Side-chain edits to a nanobody designed against a Rhodobacterales virulence factor domain-containing protein

The starting design was a 119-residue nanobody that lay across helices and strands of its target, a virulence factor domain-containing protein from Rhodobacterales. All structures and binding outcomes here are in silico predictions, not measurements.

Target sequence: MAQITLVYWRDIPAQIIAGKGRRGVKKPLPERFEQAIDRAAMKIGAKDSDAYLAEWRKVAAGEEPGDDAEAAEAVLARILSDYDTARLRALIANDGWEPPSS

Starting nanobody sequence: QGQLVESGGGLVQPGGSLRLSCADAGSIDSIILMAWYRQAPGKERELVARISSRGRTKYADFVKGRFTISRDNAKSTLYLQMNSLKPEDTAMYYCARLDNLDPDVGVYWGQGTRVTVSA

Structure prediction before any mutation:
């Protein structure tokens, strides 16, 4: 089992950390996630200020079967499936936050 | 120690160039991004440039292509090449690192290096 930590800007994911501390596997998400973060930050006028830095956060996301590398790959596949183009567009449109659910 | 140490500031004439350096002992694997900020007397601190861990860069609009941020991972050093300097670039320049090793995502600041652009 590997402990999973996700790095977000607001509600947009950016990085997966599988395992503990400095020895954990860090897996950045595809570039489109960084691009989404930049677009959301530009919309709210935070792109050039300290406020942009303040929106980054880590979230404990439970445990995943396998070693750190296997767990990181599994979580990556799940995030890529969950955050399709439409969801990223919705996040950008809502200033980086998940829109209210139905 | 996670201290950031800036150097390379100084007095330069308009149109001149400076290269700022920021020595960083932190691990590249833990860095979310690094950045240069500046603060002129009586003004709020503002972004100059940032670079992500994968090397993607972003510049403030006032840079207008005059500055280039880069990172040398082998030397653990962040750079800001500043060309075509103007008097309005006069400020204290700070290196910043956003890191994922803390329980919360933490921002680390250097002490700053002064840049003065005057005739």
């Amino acid at each position: 089992m590997a402990q999973i930590t996700l790095v977000y800007w607001r509600d947009i994911p950016a990085q997966i950390i599988a395992g503990k501390g400095r020895r954990g596997v860090k897996k950045p998400l595809p570039e489109r996630f960084e691009q989404a973060i930049d677009r959301a930050a530009m919309k709210i006028g935070a792109k050039d200020s300290d406020a942009y830095l303040a929106e980054w956060r880590k979230v404990a996301a439970g445990e995943e079967p396998g070693d750190d590398a296997e767990a990181a790959e599994a979580v990556l596949a799940r995030i890529l499936s969950d955050y399709d183009t439409a969801r990223l567009r919705a996040l950008i449109a809502n200033d980086g936050w998940e829109p209210p659910s139905s | 120690q996670g201290q950031l140490v800036e150097s390379g500031g100084g007095l330069v004439q308009p149109g001149g160039s400076l290269r700022l350096s920021c020595a960083d002992a932190g691990s590249i694997d833990s860095i979310i991004l690094m950045a240069w900020y500046r603060q002129a007397p009586g003004k709020e601190r503002e972004l100059v440039a940032r670079i992500s861990s994968r090397g993607r860069t972003k510049y403030a609009d006032f840079v207008k292509g005059r500055f280039t941020i880069s990172r040398d991972n082998a030397k653990s050093t962040l750079y800001l090449q500043m060309n075509s300097l103007k008097p309005e670039d006069t400020a204290m320049y700070y290196c910043a690192r956003l890191d994922n090793l803390d329980p919360d995502v933490g921002v680390y600041w250097g002490q700053g290096t002064r840049v003065t652009v005057s005739a």

Residues are numbered sequentially along each chain, without an antibody scheme. In the binder's CDR2, Arg50, Arg54 and Arg56 formed salt bridges with an acidic target helix bearing Glu31, Glu34 and Asp38. Binder Ile32, Leu33, Leu98 and Val105 gathered around target Trp56, while binder Tyr37, Val107 and Trp109 lay against target Leu53. CDR3 reached the target's strands.

The first variant changed binder lysine 58 to valine and asparagine 100 to threonine, a predicted improvement. Thr100 lost the asparagine's hydrogen bond to target Gln15 but kept its contact with target Ile17 and its backbone hydrogen bond to target Lys58, against which it now also packed. Binder position 58, previously without a stable contact, just grazed target Asp38. Added nonpolar contact may have helped, although neither edit was isolated. Both were carried forward.

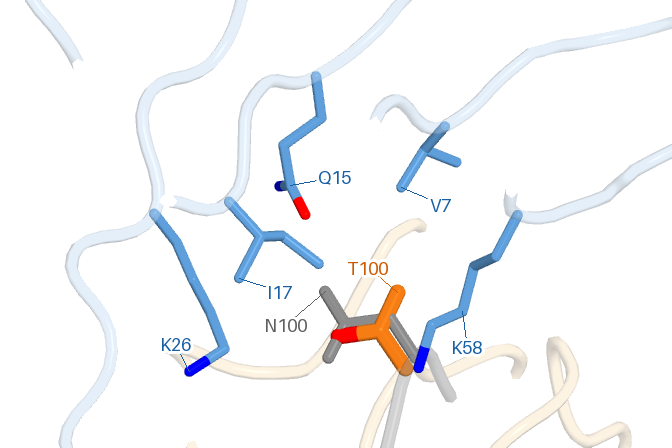
Asparagine 100 to threonine near target Gln15, Ile17 and Lys58, with the old side chain gray, the new one orange and target residues blue. In every panel, a dashed line is a polar contact in that particular model; the text goes by what most predictions agree on, which may be fewer bonds.

Threonine 100 to tyrosine was judged neutral for predicted binding. The ring kept the threonine's contacts and also reached target Val7 and Gln15, so covering more of these strands apparently brought no net benefit. Threonine stayed.

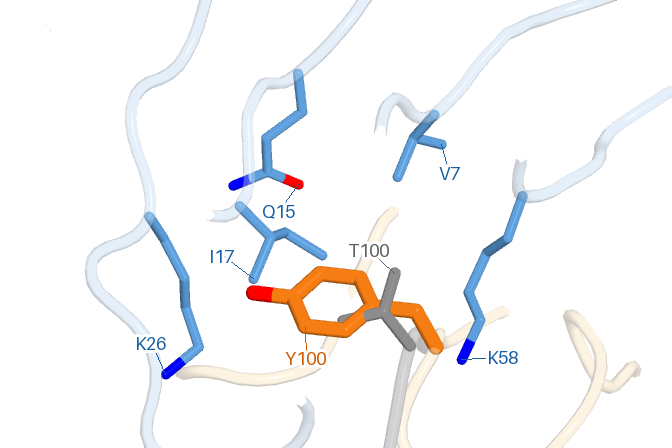
Threonine 100 to tyrosine near target Val7, Gln15, Ile17 and Lys58.

With arginine 54 changed to threonine, binding was expected to be better. The arginine had formed a salt bridge with target Glu34, contacted Glu31 and hydrogen-bonded to the Leu29 backbone, whereas threonine simply rested against target Pro28. A short side chain on the proline ring may have cost less than immobilizing and desolvating a long, charged one. The edit was kept.

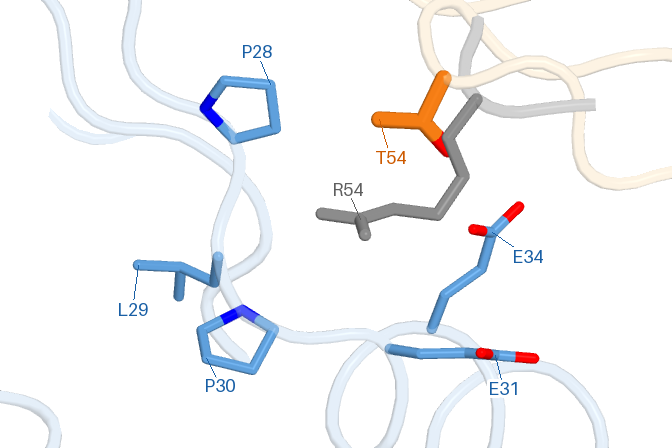
Arginine 54 to threonine near target Pro28, Leu29, Glu31 and Glu34.

The variant combining arginine 56 to tyrosine with aspartate 104 to lysine was predicted to bind about as tightly as the best design so far. Tyr56 replaced salt bridges to target Glu31, Glu34 and Asp38 with packing along the same helix, which perhaps compensated. Lys104 only brushed target Lys58, where the aspartate had lacked a steady partner. Neither edit was retained.

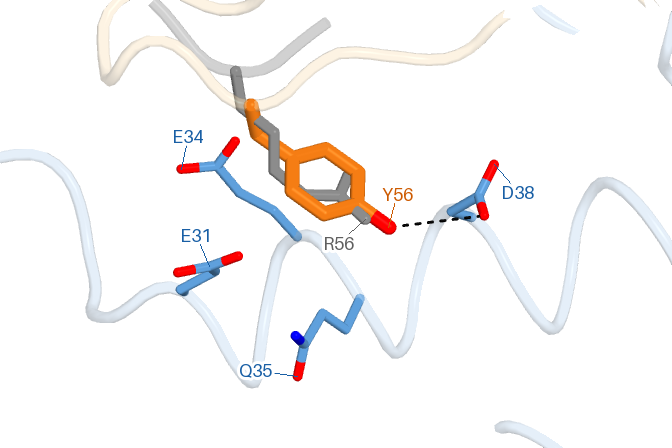
Arginine 56 to tyrosine near target Glu31, Glu34, Gln35 and Asp38.

Arginine 50 to histidine, serine 52 to phenylalanine and valine 105 to isoleucine together gave a predicted impairment. His50 reduced the salt bridge with target Asp38 to a hydrogen bond and lost the bond to the target's Lys47 backbone. Phe52 exchanged a hydrogen bond to target Glu34 for packing against Glu34, Asp38 and Trp56, while Ile105 kept the valine's contacts. Weaker polar pairing with the acidic helix was a plausible cause, and the variant was dropped.

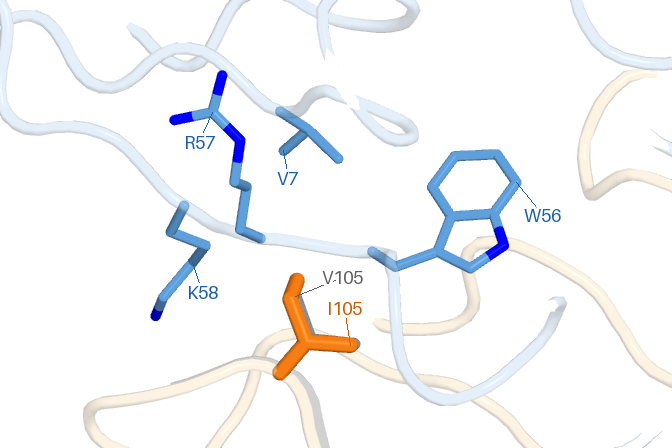
Valine 105 to isoleucine near target Trp56, Arg57 and Lys58.

The combination of isoleucine 31 to leucine, aspartate 102 to glycine and aspartate 104 to lysine counted as a gain in modelled binding. The contacts hardly explained it: Leu31 still grazed target Gln15, Gly102 kept the backbone hydrogen bond to target Lys58, and Lys104 only brushed that lysine. Shedding negative charge or freeing the loop may have helped, as may the loss of a close approach between binder Asp61 and target Asp48. All three edits were carried forward.

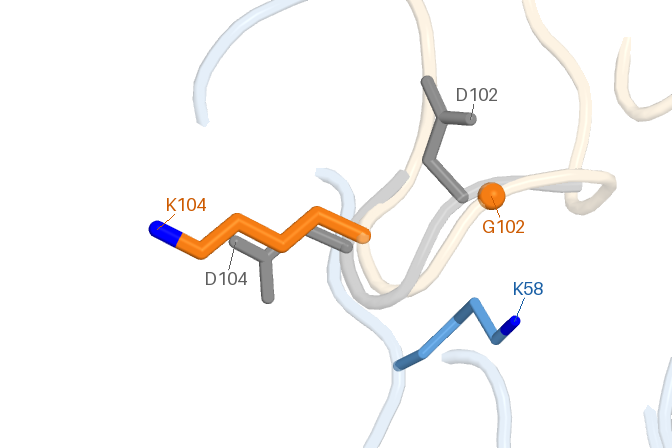
Aspartate 102 to glycine and aspartate 104 to lysine near target Lys58.

With arginine 50 changed to leucine and arginine 56 to asparagine, binding was expected to be far poorer. Leu50 still lay against target Tyr52 but no longer hydrogen-bonded to it, and Asn56 scarcely reached the acidic helix. The salt bridges to target Glu31 and Asp38 vanished and the pose shifted, suggesting that the arginines had together anchored the binder. Both arginines stayed.

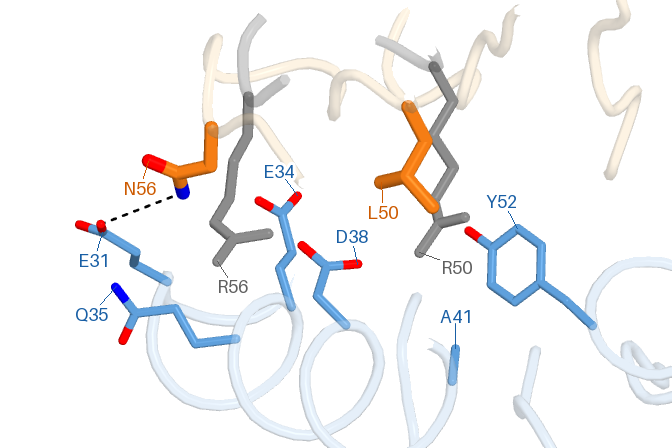
Arginine 50 to leucine and arginine 56 to asparagine near target Glu31, Glu34, Asp38 and Tyr52.

The variant carrying threonine 100 to glutamine was predicted to bind more loosely. In the best design so far, Thr100 hydrogen-bonded to target Lys26. Glutamine traded that bond for an additional one to target Lys58 while remaining against Ile17. The compact threonine may have placed its polar group better than the flexible amide, and it was retained.

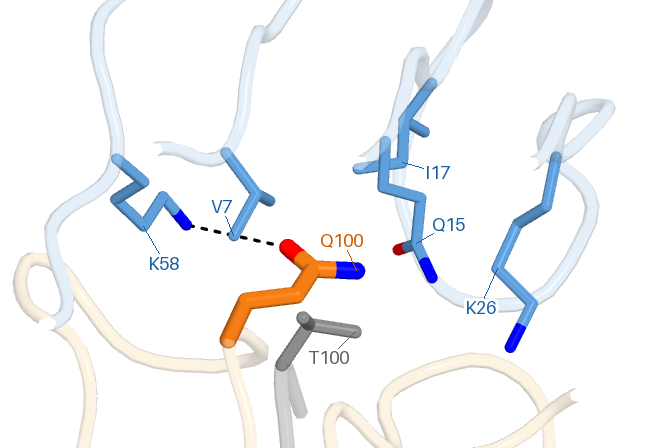
Threonine 100 to glutamine near target Ile17, Lys26 and Lys58.

Threonine 54 to lysine with glycine 102 to tryptophan produced a large predicted impairment. Lys54 gave up firm packing on target Pro28 and formed no salt bridge with the nearby glutamates. Trp102 added bulk but only preserved the backbone bond to target Lys58. A preference for a short residue at 54 would fit the earlier arginine result, although losing the glycine could also have mattered. Both edits were discarded.

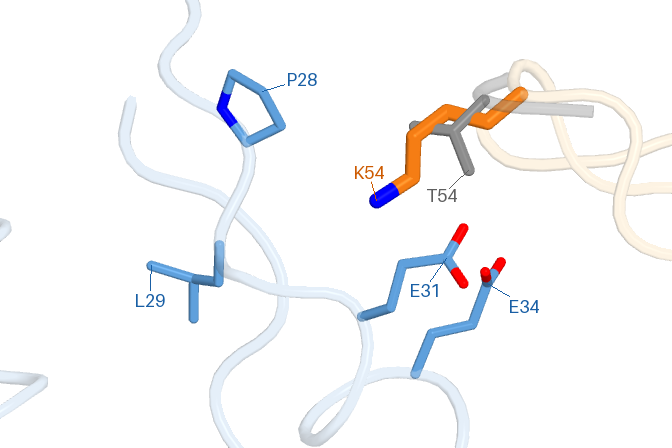
Threonine 54 to lysine near target Pro28, Leu29, Glu31 and Glu34.

Serine 30 to asparagine proved neutral for computed binding. A glancing contact with target Lys26 became a hydrogen bond, which may merely have replaced bonds to water. The edit was not kept.

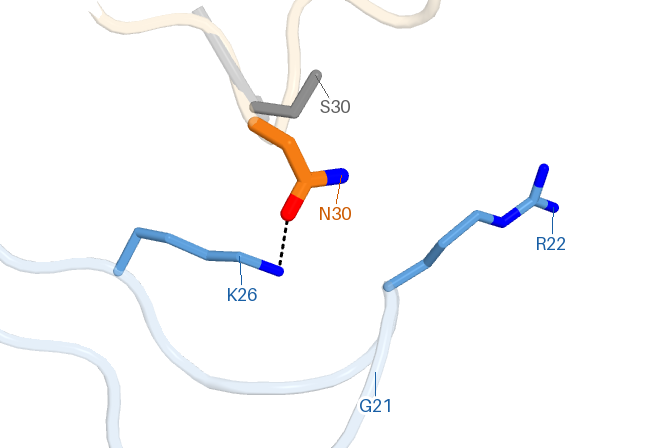
Serine 30 to asparagine near target Gly21, Arg22 and Lys26.

With serine 52 changed to lysine, binding was expected to be comparable. A hydrogen bond to target Glu34 gave way to a salt bridge with target Asp38, apparently an even trade, perhaps because binder Arg50 and Arg56 already engaged that aspartate. Serine remained.

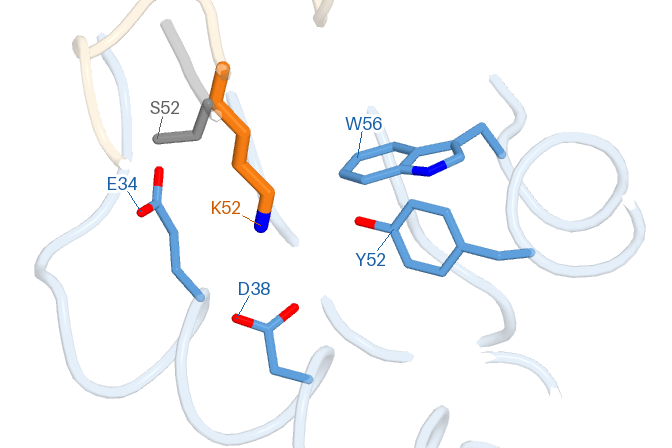
Serine 52 to lysine near target Glu34 and Asp38.

The variant containing leucine 33 to arginine and serine 52 to tyrosine was predicted to bind far more loosely. Arg33 lost the leucine's packing against target Tyr52 and Trp56, while the new tyrosine leaned on target Glu34 and hydrogen-bonded to Asp38 instead. Binder Tyr37 and Leu98 also lost their packing on target Leu53, and binder Arg45 its salt bridge with target Asp50. A charge in the hydrophobic patch seemed the likelier cause, though it was not tested alone. Neither edit was kept.

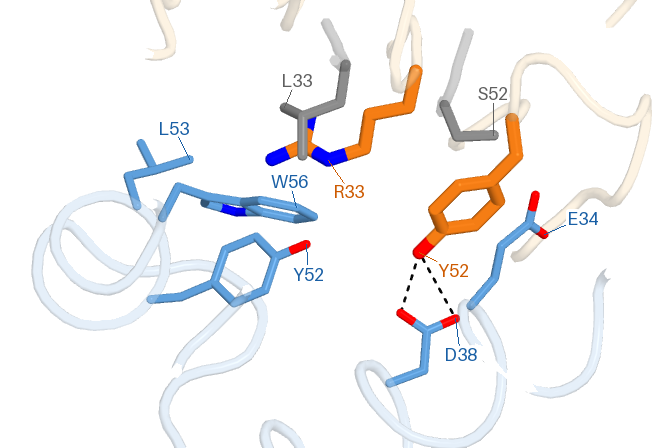
Leucine 33 to arginine and serine 52 to tyrosine near target Glu34, Asp38, Tyr52 and Trp56.

Serine 30 to glycine, leucine 101 to lysine and proline 103 to valine amounted to a predicted setback. All three original residues had touched the target only lightly. Gly30 gained a backbone hydrogen bond to target Gln15, while Lys101 and Val103 skimmed target Lys58. Elsewhere, binder Leu33, Leu98 and Thr100 lost packing on target Trp56, Leu53 and Ile17, respectively, possibly because the loops changed shape. The variant was set aside.

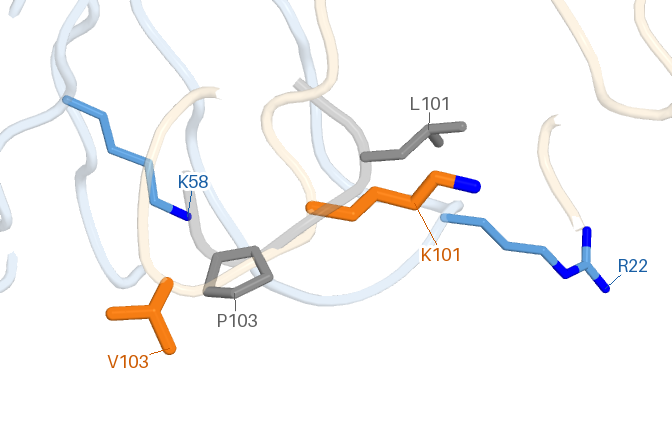
Leucine 101 to lysine and proline 103 to valine near target Arg22 and Lys58.

Arginine 50 to lysine with serine 52 to valine counted as a loss in modelled binding. Lys50 preserved the salt bridge to target Asp38 and the hydrogen bond to target Tyr52, but not the packing on that tyrosine. Val52 could not hydrogen-bond to target Glu34 as serine had. Keeping the charge therefore seemed insufficient, although either edit could have been responsible, and both were dropped.

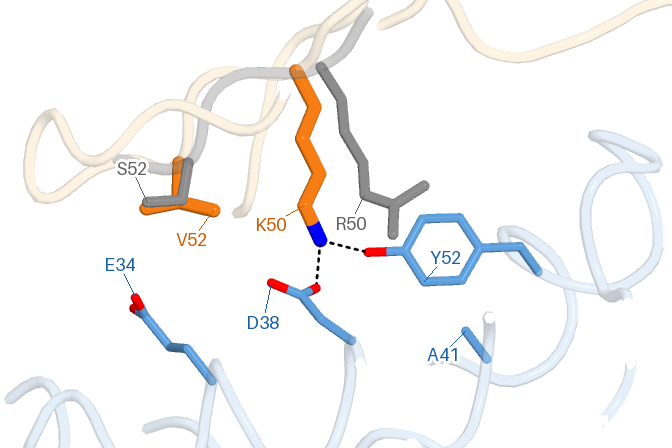
Arginine 50 to lysine and serine 52 to valine near target Glu34, Asp38 and Tyr52.

When valine 105 to isoleucine was made alone, binding was expected to be similar. Both residues packed against target Trp56, Arg57 and Lys58, suggesting that the earlier variant containing this edit had suffered from its changes at 50 and 52. Valine stayed.

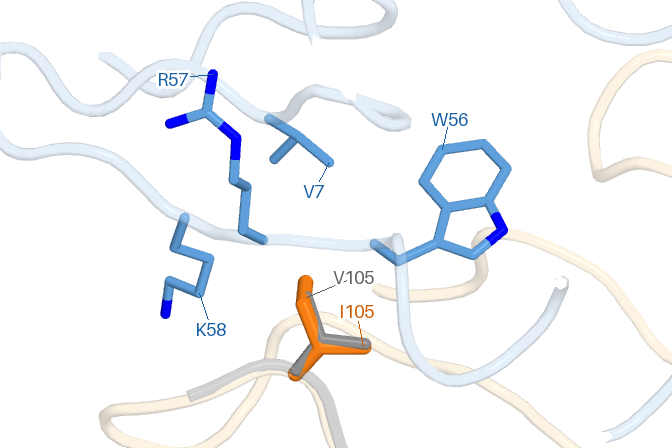
Valine 105 to isoleucine near target Val7, Trp56, Arg57 and Lys58.

The variant combining arginine 50 to tyrosine, arginine 56 to asparagine and threonine 100 to aspartate was predicted to bind much more weakly. Tyr50 and Asn56 hydrogen-bonded to target Asp38, but the salt bridges to it and to Glu31 were gone. Asp100 turned the hydrogen bond with target Lys26 into a salt bridge, which apparently could not compensate. The edits were rejected.

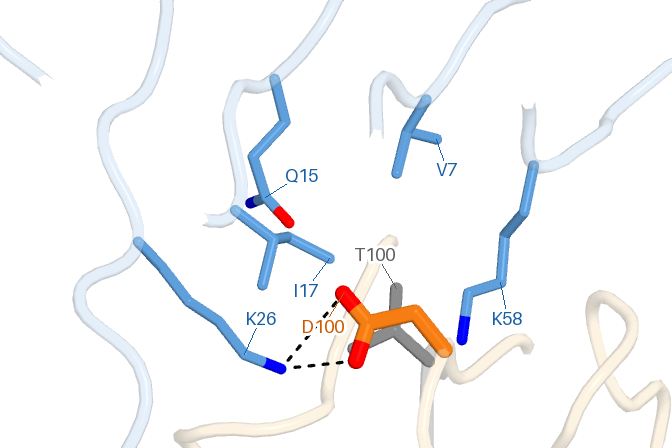
Threonine 100 to aspartate near target Ile17, Lys26 and Lys58.

The best design overall was the sixth variant, which differed from the start at Leu31, Thr54, Val58, Thr100, Gly102 and Lys104. Its predicted binding was far better than that of the starting design, and its interface was modelled with moderate confidence.

Final nanobody sequence: QGQLVESGGGLVQPGGSLRLSCADAGSIDSLILMAWYRQAPGKERELVARISSTGRTVYADFVKGRFTISRDNAKSTLYLQMNSLKPEDTAMYYCARLDTLGPKVGVYWGQGTRVTVSA

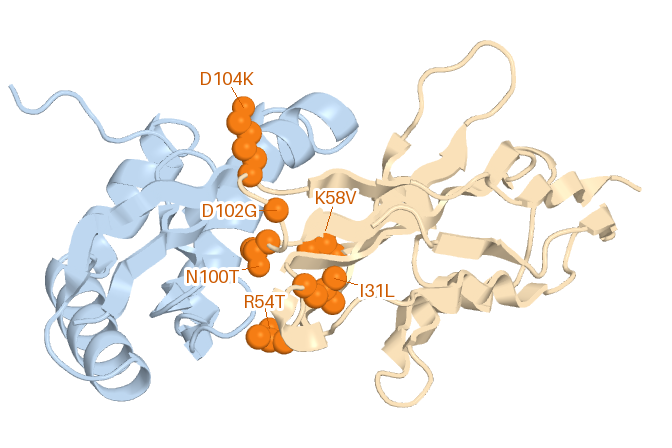
The final complex, with the target pale blue, the binder pale orange and the side chains that differ from the start as orange spheres.

The predictions favored a binder that met the acidic helix with arginine at 50, supported by arginine, or perhaps tyrosine, at 56 and by serine or lysine at 52. They also favored hydrophobic cover over target Tyr52, Leu53 and Trp56, supplied by binder Leu33, valine or isoleucine at 105, and the unedited Ile32, Tyr37, Leu98, Val107 and Trp109. Threonine suited position 54, against target Pro28, and position 100, against the strands, where tyrosine did about as well and glutamine worse. A less acidic CDR3 may also have helped. The changes to avoid, inferred mostly from combined edits, were replacing Arg50, especially together with Arg56, placing a charge at 33, putting a long basic residue at 54, and altering the loops at the expense of hydrophobic packing.